Side-chain replacements in a nanobody designed against YiaD

The target, inner membrane lipoprotein YiaD from Capnocytophaga ochracea (possibly one domain of it): MDRTYFKTGSDELTEGSEQQLKNIVAILKAYPKAAIRLGGYTDNTGSVEGNKKLSERRANSVLNKLVALGANKAQLSAQGYGAEHPLCPANDTPECKAKNRRIDIRLTAK

The starting nanobody: DVQLVESGGGLVQPGGSLRLSCAASESISRFSEMAWYRQGPGEQRELVAVIIRGYPPYYADSVKGRFTISRDNAKNMVYLLMSNLRPEDTAVYYCNRFNRGPWGQGTQVTVSS

This is the structural model for those sequences.
């Protein structure tokens, strides 16, 4: 488990992902000048515009969960990228598509 | 797509010490953060320590005062010095960038009397 992933067909997070979110909050509290950018991604199913909207909704869902867990919203940003930058470019098997349906979490520190 | 190889684990008595090492396949000097995680049997992987360039290290409450994270950019290594080990520290230990995959095989630490 290395990135935040969604259960198939929903915006509900896996159990392991909740602990990862708590760890992120602890880091942001410990490093007030750090920021985290959340990037949402889909597989190649659906339209370009629909995927961008879905991915942005998923990224914002994670952002809102981090704020609910105590993170400072000023340290967070979210953006949807749709089907761009697939981790599994073939987009062919259910397993490959599942790798592409993710939230990337990037930490920057000043 | 950096490859990370953990080592230095083993069997140790309570109160003992170990130094874990993490060898990277490419230069880590460009990474602002490196971290250690651990996963006990049937448990979720949990954060142990983070080192961020220009900041004091962060430690989980369960290991504060006992563990020290460090990095040596010239040797392309990250370390975790563990002292005063307890049975609850038994786990597979992994190094990685913060919240990133893929994960290596890890290194087993077993604290047993």
């Amino acid at each position: 488990m290395d990135r935040t992933y969604f259960k198939t067909g929903s915006d509900e997070l896996t159990e392991g992902s909740e602990q990862q979110l708590k760890n992120i909050v602890a880091i942001l509290k410990a490093y007030p000048k750090a920021a985290i950018r959340l990037g949402g991604y889909t597989d190649n199913t659906g339209s370009v515009e629909g995927n961008k909207k879905l991915s942005e909704r998923r990224a914002n869902s994670v952002l809102n969960k981090l704020v609910a867990l105590g993170a400072n919203k000023a340290q967070l940003s979210a953006q949807g990228y749709g089907a761009e930058h697939p981790l599994c470019p073939a987009n062919d098997t259910p397993e490959c598509k599942a790798k592409n349906r993710r939230i990337d979490i990037r930490l920057t520190a000043k | 797509d950096v490859q990370l190889v953990e080592s230095g684990g083993g069997l140790v008595q309570p109160g003992g010490s170990l130094r874990l090492s993490c060898a990277a396949s490419e230069s880590i000097s460009r990474f602002s953060e490196m971290a250690w995680y651990r996963q006990g049997p049937g448990e979720q992987r949990e954060l142990v320590a983070v080192i961020i360039r220009g900041y004091p290290p962060y430690y989980a409450d369960s290991v504060k005062g006992r563990f020290t994270i460090s990095r040596d950019n010239a040797k392309n290594m990250v370390y975790l010095l563990m002292s005063n080990l307890r049975p609850e520290d038994t786990a597979v230990y992994y190094c990685n960038r913060f919240n990133r995959g893929p994960w290596g095989q890890g290194t087993q630490v077993t604290v047993s009397s």

The site combined a target helix carrying Asn23, Ile24, Ile27 and Ala30 with the loop residue Tyr31, the strand residue Leu107 and both chain ends. The binder's CDR2 gathered around target Tyr31, its framework Leu47 lay against the helix, and its CDR3 Phe98 bridged helix and strand. Numbering runs sequentially along each chain and follows no antibody scheme. All structures and effects here came from comparing computed predictions, and none was measured.

Round 1, Tyr58Arg/Arg97Glu, was expected to give a stronger binder. In CDR2, Tyr58 had rested on target Ile27, Ala30 and Tyr31. Arg58 kept the latter two and hydrogen-bonded to the Ala30 backbone, plausibly because exposed carbonyls at a helix end suit a positive side chain. Binder position 97 made no steady contact in either form, while binder Ser32 gained target Leu107 and binder Tyr37 and Arg45 reached target Asn23. The replacements were carried forward together, their separate contributions unknown.

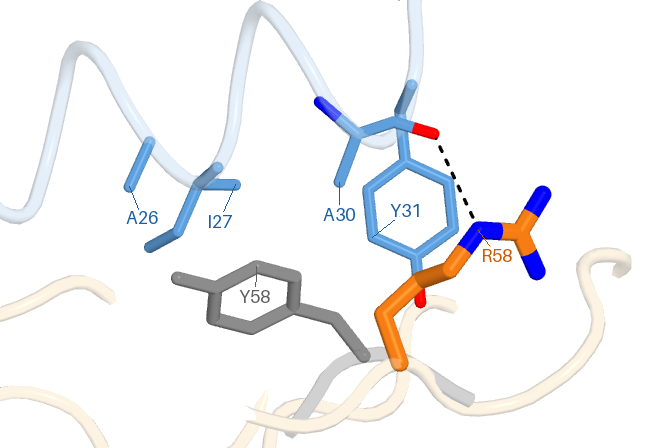
Tyr58Arg beside target Ile27, Ala30 and Tyr31, with the old side chain gray, the new one orange and the target's residues blue. Here and below, any dashes link polar atoms that lie close in one sampled model; some don't hold up in repeat predictions, and the text doesn't count them.

Round 2, Ile51Leu/Tyr55Glu, was far less likely to bind, by the model, and was dropped. Binder Ile51 had only grazed target Tyr31, whereas Tyr55 had packed against it. The variant could not be placed reliably, perhaps because a carboxylate is a poor partner for an aromatic face.

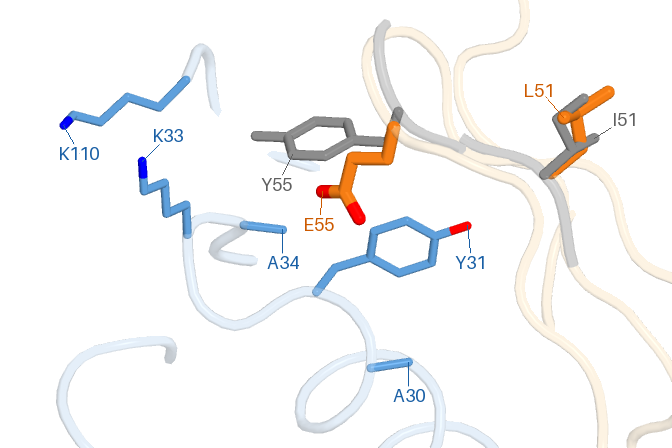
Ile51Leu/Tyr55Glu, overlaid on the earlier pose, near target Ala30, Tyr31 and Lys110.

In round 3, Val50Ile/Arg58Met was expected to hurt badly. Binder Val50 had fitted against target Ile27 and Tyr31, and methionine cannot donate the hydrogen bond that Arg58 gave target Ala30. With no dependable complex predicted, either CDR2 change could have been responsible.

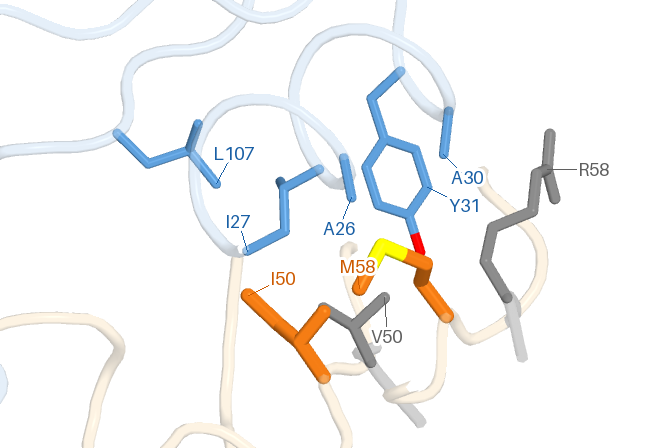
Val50Ile/Arg58Met with target Ile27, Ala30 and Tyr31.

Round 4 tried Asn96Arg/Arg100Leu in CDR3, giving a much weaker predicted binder with no settled orientation. Binder Asn96 had lacked a steady partner, but Arg100 had formed a salt bridge with target Asp104 and a hydrogen bond to the backbone of target Ile105. A leucine side chain can do neither, which may have contributed.

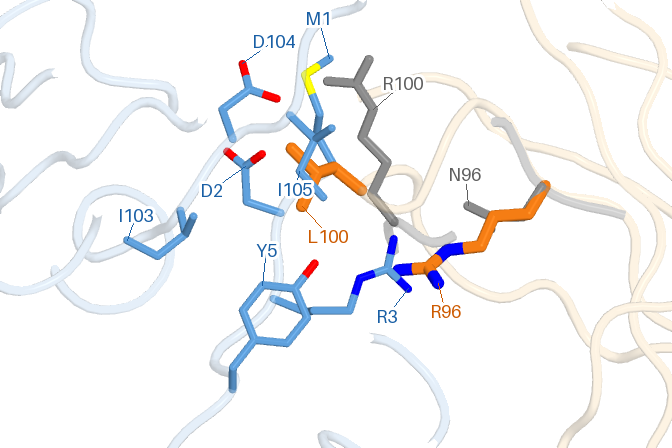
Asn96Arg/Arg100Leu, overlaid on the earlier pose, near target Arg3, Asp104 and Ile105.

With Ser32Asn/Arg58Met in round 5, the model found binding far less likely and the docking uncertain. The changes affected CDR1's contact with target Leu107 and CDR2's hydrogen bond to target Ala30. Suspicion fell on Met58 again, although it was never tested alone.

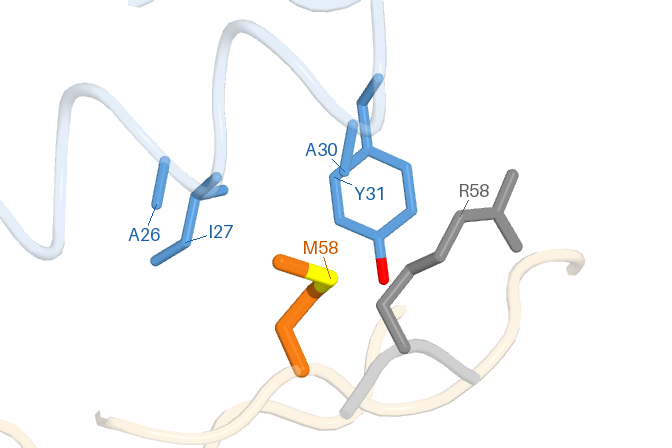
Arg58Met beside target Ala26, Ile27, Ala30 and Tyr31.

Round 6, Phe98Tyr alone, was expected to hurt greatly. Binder Phe98 had nestled among target Ile27, Ile36 and Ile105, and one added hydroxyl left no trustworthy pose. This greasy patch probably offered a polar group neither room nor a partner.

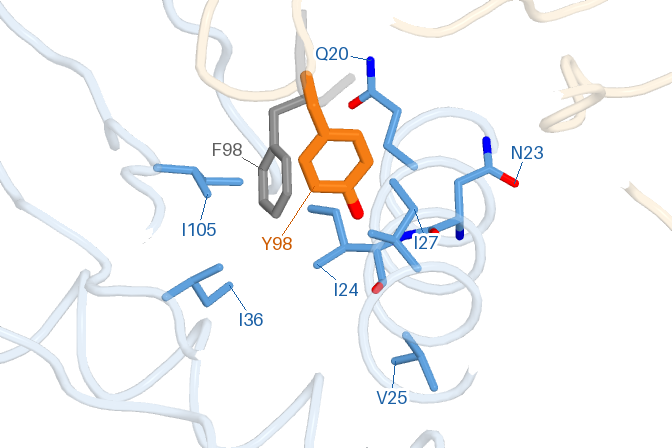
Phe98Tyr, overlaid on the earlier pose, among target Ile27, Ile36 and Ile105.

Asn99Arg, in round 7, made binding much less likely in the model. Binder Asn99 had touched target Gln20 and hydrogen-bonded to target Asn23 and, through its own backbone, Arg3. No clear complex emerged with arginine, suggesting that this polar spot preferred a compact, neutral amide.

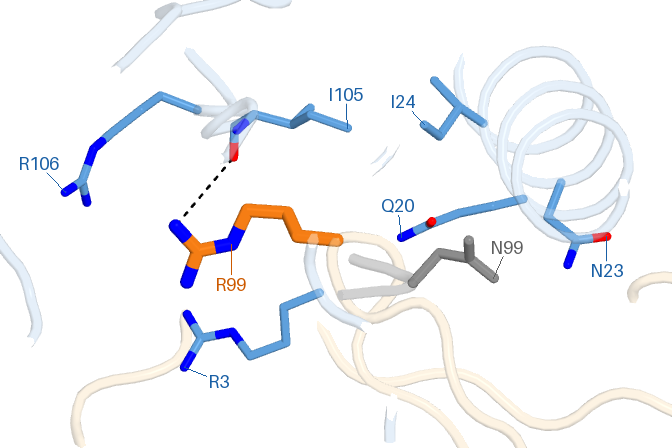
Asn99Arg with target Arg3, Gln20 and Asn23.

Round 8 introduced Ile51Lys/Arg58Glu, and a far weaker binder was expected. The new contacts could not be resolved. Lysine put a charge where binder Ile51 had brushed target Tyr31, and glutamate would presumably repel the target Ala30 carbonyl instead of bonding to it.

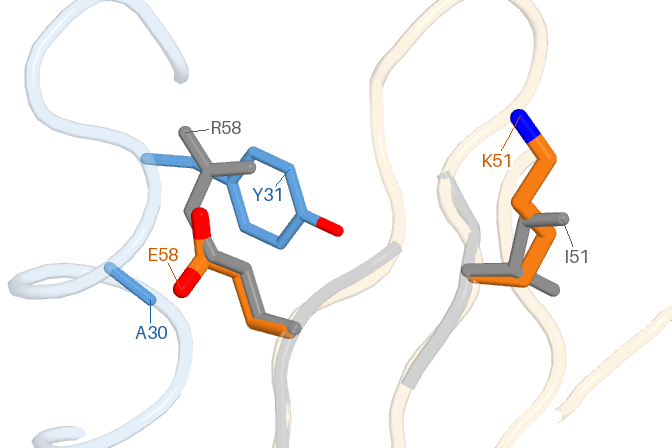
Ile51Lys/Arg58Glu, overlaid on the earlier pose, beside target Ala30 and Tyr31.

Round 9, Ser32Asp/Phe98Ser, was predicted to hurt severely and gave no reliable arrangement. Aspartate brought charge to a position facing target Leu107, and serine removed the ring that had covered the target's isoleucines. Both looked like poor matches for nonpolar surface. The round 1 variant remained the best design so far.

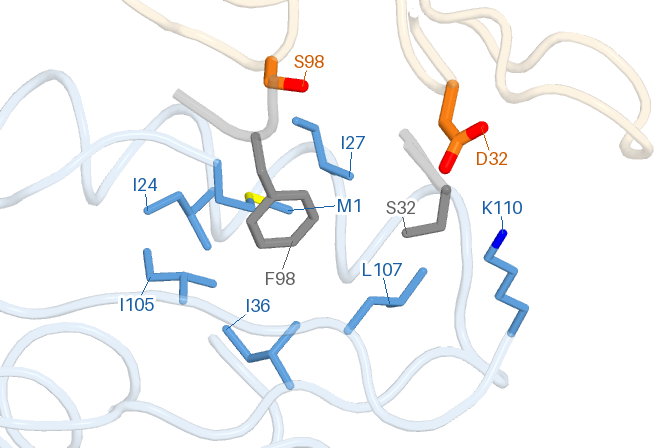
Ser32Asp/Phe98Ser with target Ile27, Ile36, Ile105 and Leu107.

Round 10, Arg58Lys/Phe98Leu, was more likely to bind, by the model, and became the best design so far. Lys58 stayed on target Ala30 and Tyr31, trading the hydrogen bond to Ala30 for one between its own backbone and Tyr31. Leu98 kept target Ile105, left Ile27 and Ile36, and gained Leu107, so a smaller hydrophobe evidently sufficed. Elsewhere, binder Ile52 reached target Leu107 as binder Ser32 let go, binder Tyr55 gained target Ala109, and binder Val50 lost target Ile27. Neither replacement could take sole credit.

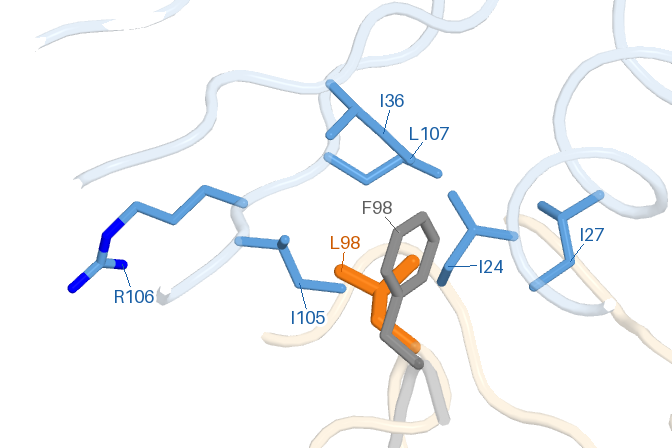
Phe98Leu among target Ile27, Ile36, Ile105 and Leu107.

In round 11, Ile52Val/Arg100Asp was expected to weaken binding sharply. Valine shortened a side chain lying on target Tyr31 and Leu107, and aspartate reversed the charge that had paired with target Asp104. Lost packing and repulsion were both plausible, but the predicted placement was too uncertain to tell.

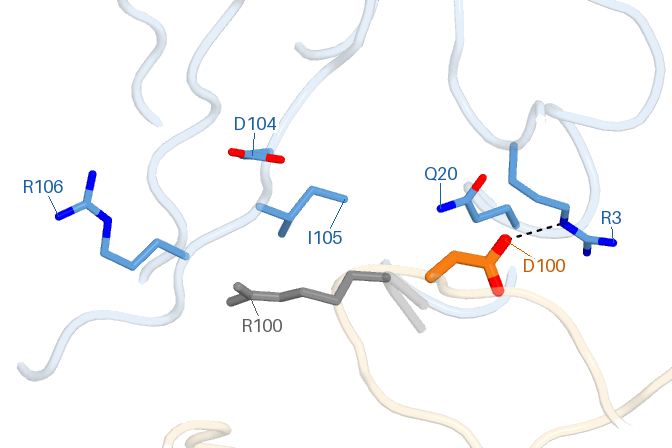
Arg100Asp near target Arg3, Asp104 and Ile105.

Round 12 tested Val50Ile alone, and the model judged it far less likely to bind. Ile50 retained valine's packing and backbone hydrogen bond with target Tyr31 and even added target Ile27. The contacts therefore did not explain the loss, and valine stayed.

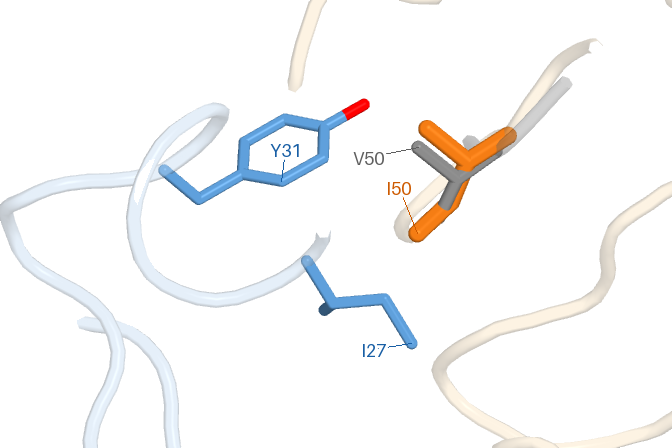
Val50Ile beside target Ile27 and Tyr31.

Round 13, Ile52Leu, was expected to help and was adopted. Leu52 still lay on target Tyr31 and Leu107, and its backbone now hydrogen-bonded to Tyr31, although binder Tyr55 stopped packing against target Lys110. Moving the side-chain branch outward may have let CDR2 settle more comfortably.

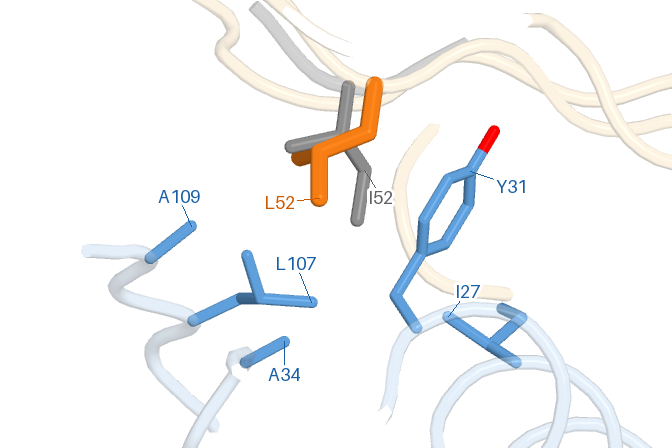
Ile52Leu with target Ile27, Tyr31 and Leu107.

Round 14 combined Phe31Ile/Ser32His/Leu52Ile/Tyr55Leu, giving a stronger expected binder and a new best design so far. In CDR1, position 31 had no steady contact before or after, while His32 packed against target Leu107, which serine had only skimmed. Restoring Ile52 gave up the backbone hydrogen bond just gained. Leu55 kept target Tyr31 but released Ala109 and Lys110. In the framework, binder Tyr37 gained target Gln20, and binder Gln44 reached target Glu15 and Gly16, while binder Leu47, Val50 and Asn99 shed some contact. The gain may have reflected this broader reseating and could not be assigned to one replacement.

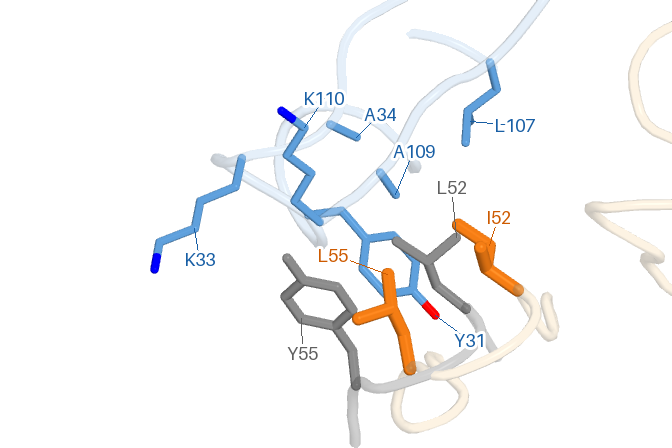
Leu52Ile/Tyr55Leu with target Tyr31, Leu107, Ala109 and Lys110.

Asn99Asp/Arg100Tyr, in round 15, was expected to hurt heavily, leaving no convincing complex. By then binder Arg100 only brushed the target's N-terminus, while Asn99 hydrogen-bonded to target Asp104 and the Ile105 backbone. Aspartate would remove the amide donor and set acid against acid, a likely problem, though tyrosine may have contributed.

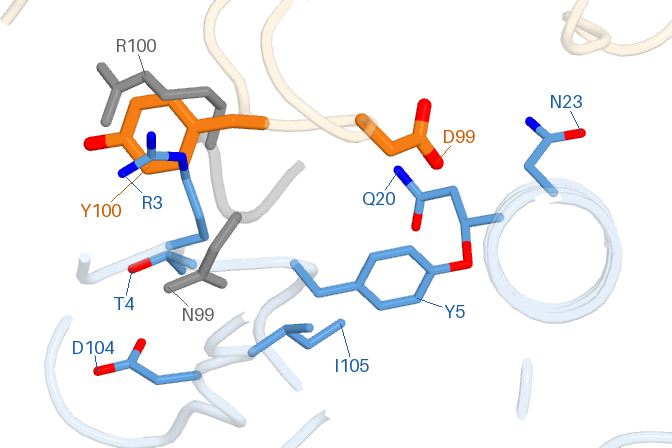
Asn99Asp/Arg100Tyr near target Arg3, Asp104 and Ile105.

Round 16, His32Asn/Ile52Glu/Lys58Tyr/Leu98Tyr, was much less likely to bind, by the model, which could not settle on a pose. All four positions had touched target Tyr31 or Leu107. Glu52 put charge into that packing and Tyr98 had already fared poorly alone, making them the leading suspects.

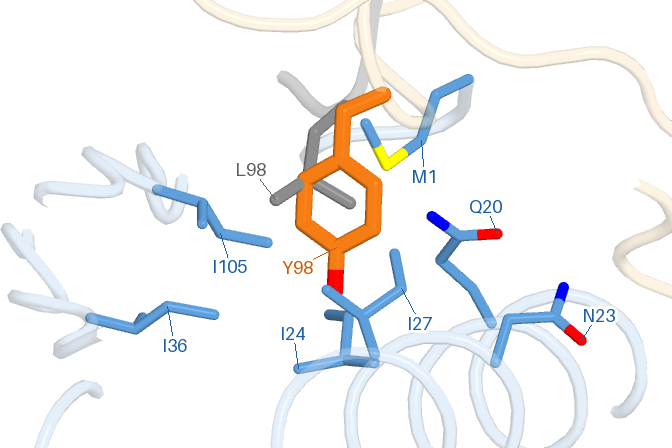
Leu98Tyr, overlaid on the earlier pose, among target Ile24, Ile27, Ile36 and Ile105.

Round 17 brought Leu55Ile/Leu98Glu and a far weaker predicted binder whose contacts were unclear. Position 55, which had faced target Tyr31, stayed hydrophobic. Glutamate, however, replaced a leucine lying on target Ile105 and Leu107, where burying a charge would probably be costly.

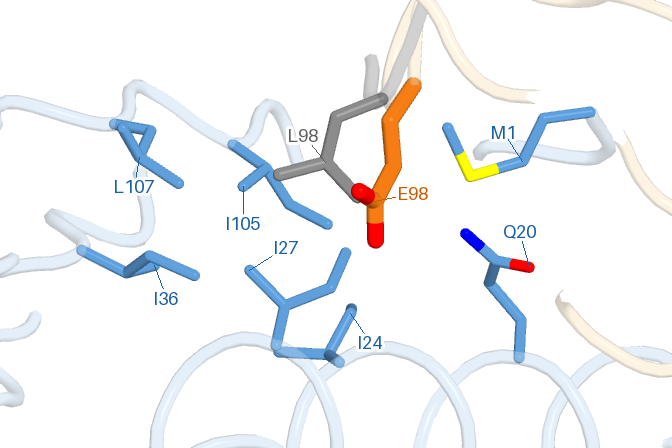
Leu98Glu, overlaid on the earlier pose, near target Ile27, Ile105 and Leu107.

In round 18, Leu55Ile/Pro102Arg was expected to hurt greatly. Ile55 still touched target Tyr31, and Arg102 reached target Met1, where the CDR3 proline had made no steady contact. Binder Glu33, Leu47 and Val50 gained interactions, but Tyr37 lost its hydrogen bond to target Gln20, and Gln44 lost its packing on target Glu15 and its bond to Gly16. Those framework losses may have outweighed the gains.

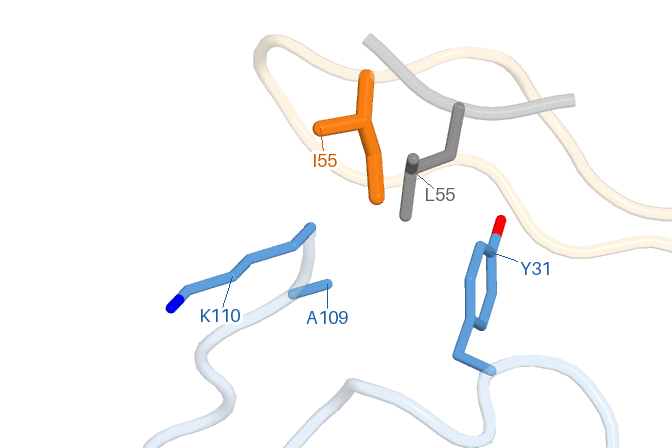
Leu55Ile beside target Tyr31, Ala109 and Lys110.

The best design overall came from round 14 and differed from the start by Phe31Ile/Ser32His/Tyr55Leu/Tyr58Lys/Arg97Glu/Phe98Leu. By the model, it was far more likely to bind than the starting nanobody, with a confidently predicted interface.

Its sequence: DVQLVESGGGLVQPGGSLRLSCAASESISRIHEMAWYRQGPGEQRELVAVIIRGLPPKYADSVKGRFTISRDNAKNMVYLLMSNLRPEDTAVYYCNELNRGPWGQGTQVTVSS

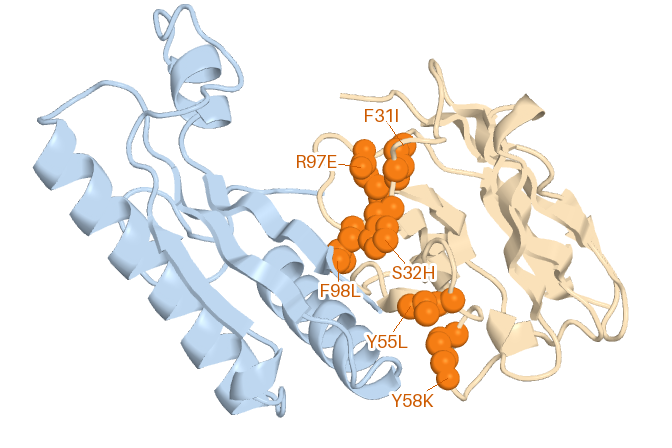
The whole final complex, with the target pale blue, the binder pale orange and the side chains that differ from the start as orange spheres.

The predictions favored a binder that surrounded target Tyr31 with aliphatic CDR2 side chains: valine at 50, isoleucine or leucine at 52 and leucine at 55, with lysine or arginine at 58 beside target Ala30. Target Ile105 and Leu107 suited a hydrophobe at binder 98, leucine in the best design, with binder His32 also covering Leu107. The polar edges were served by neutral binder Asn99 beside target Asp104 and by framework Tyr37 and Gln44 along the target helix.

The clearest things to avoid, each predicted to hurt alone, were isoleucine at binder 50, tyrosine at 98 and arginine at 99. Acidic residues at binder 32, 52, 55, 58, 98, 99 or 100, methionine at 58 and isoleucine at 55 also appeared only in much weaker predicted binders, but always alongside other replacements, so those warnings were less certain.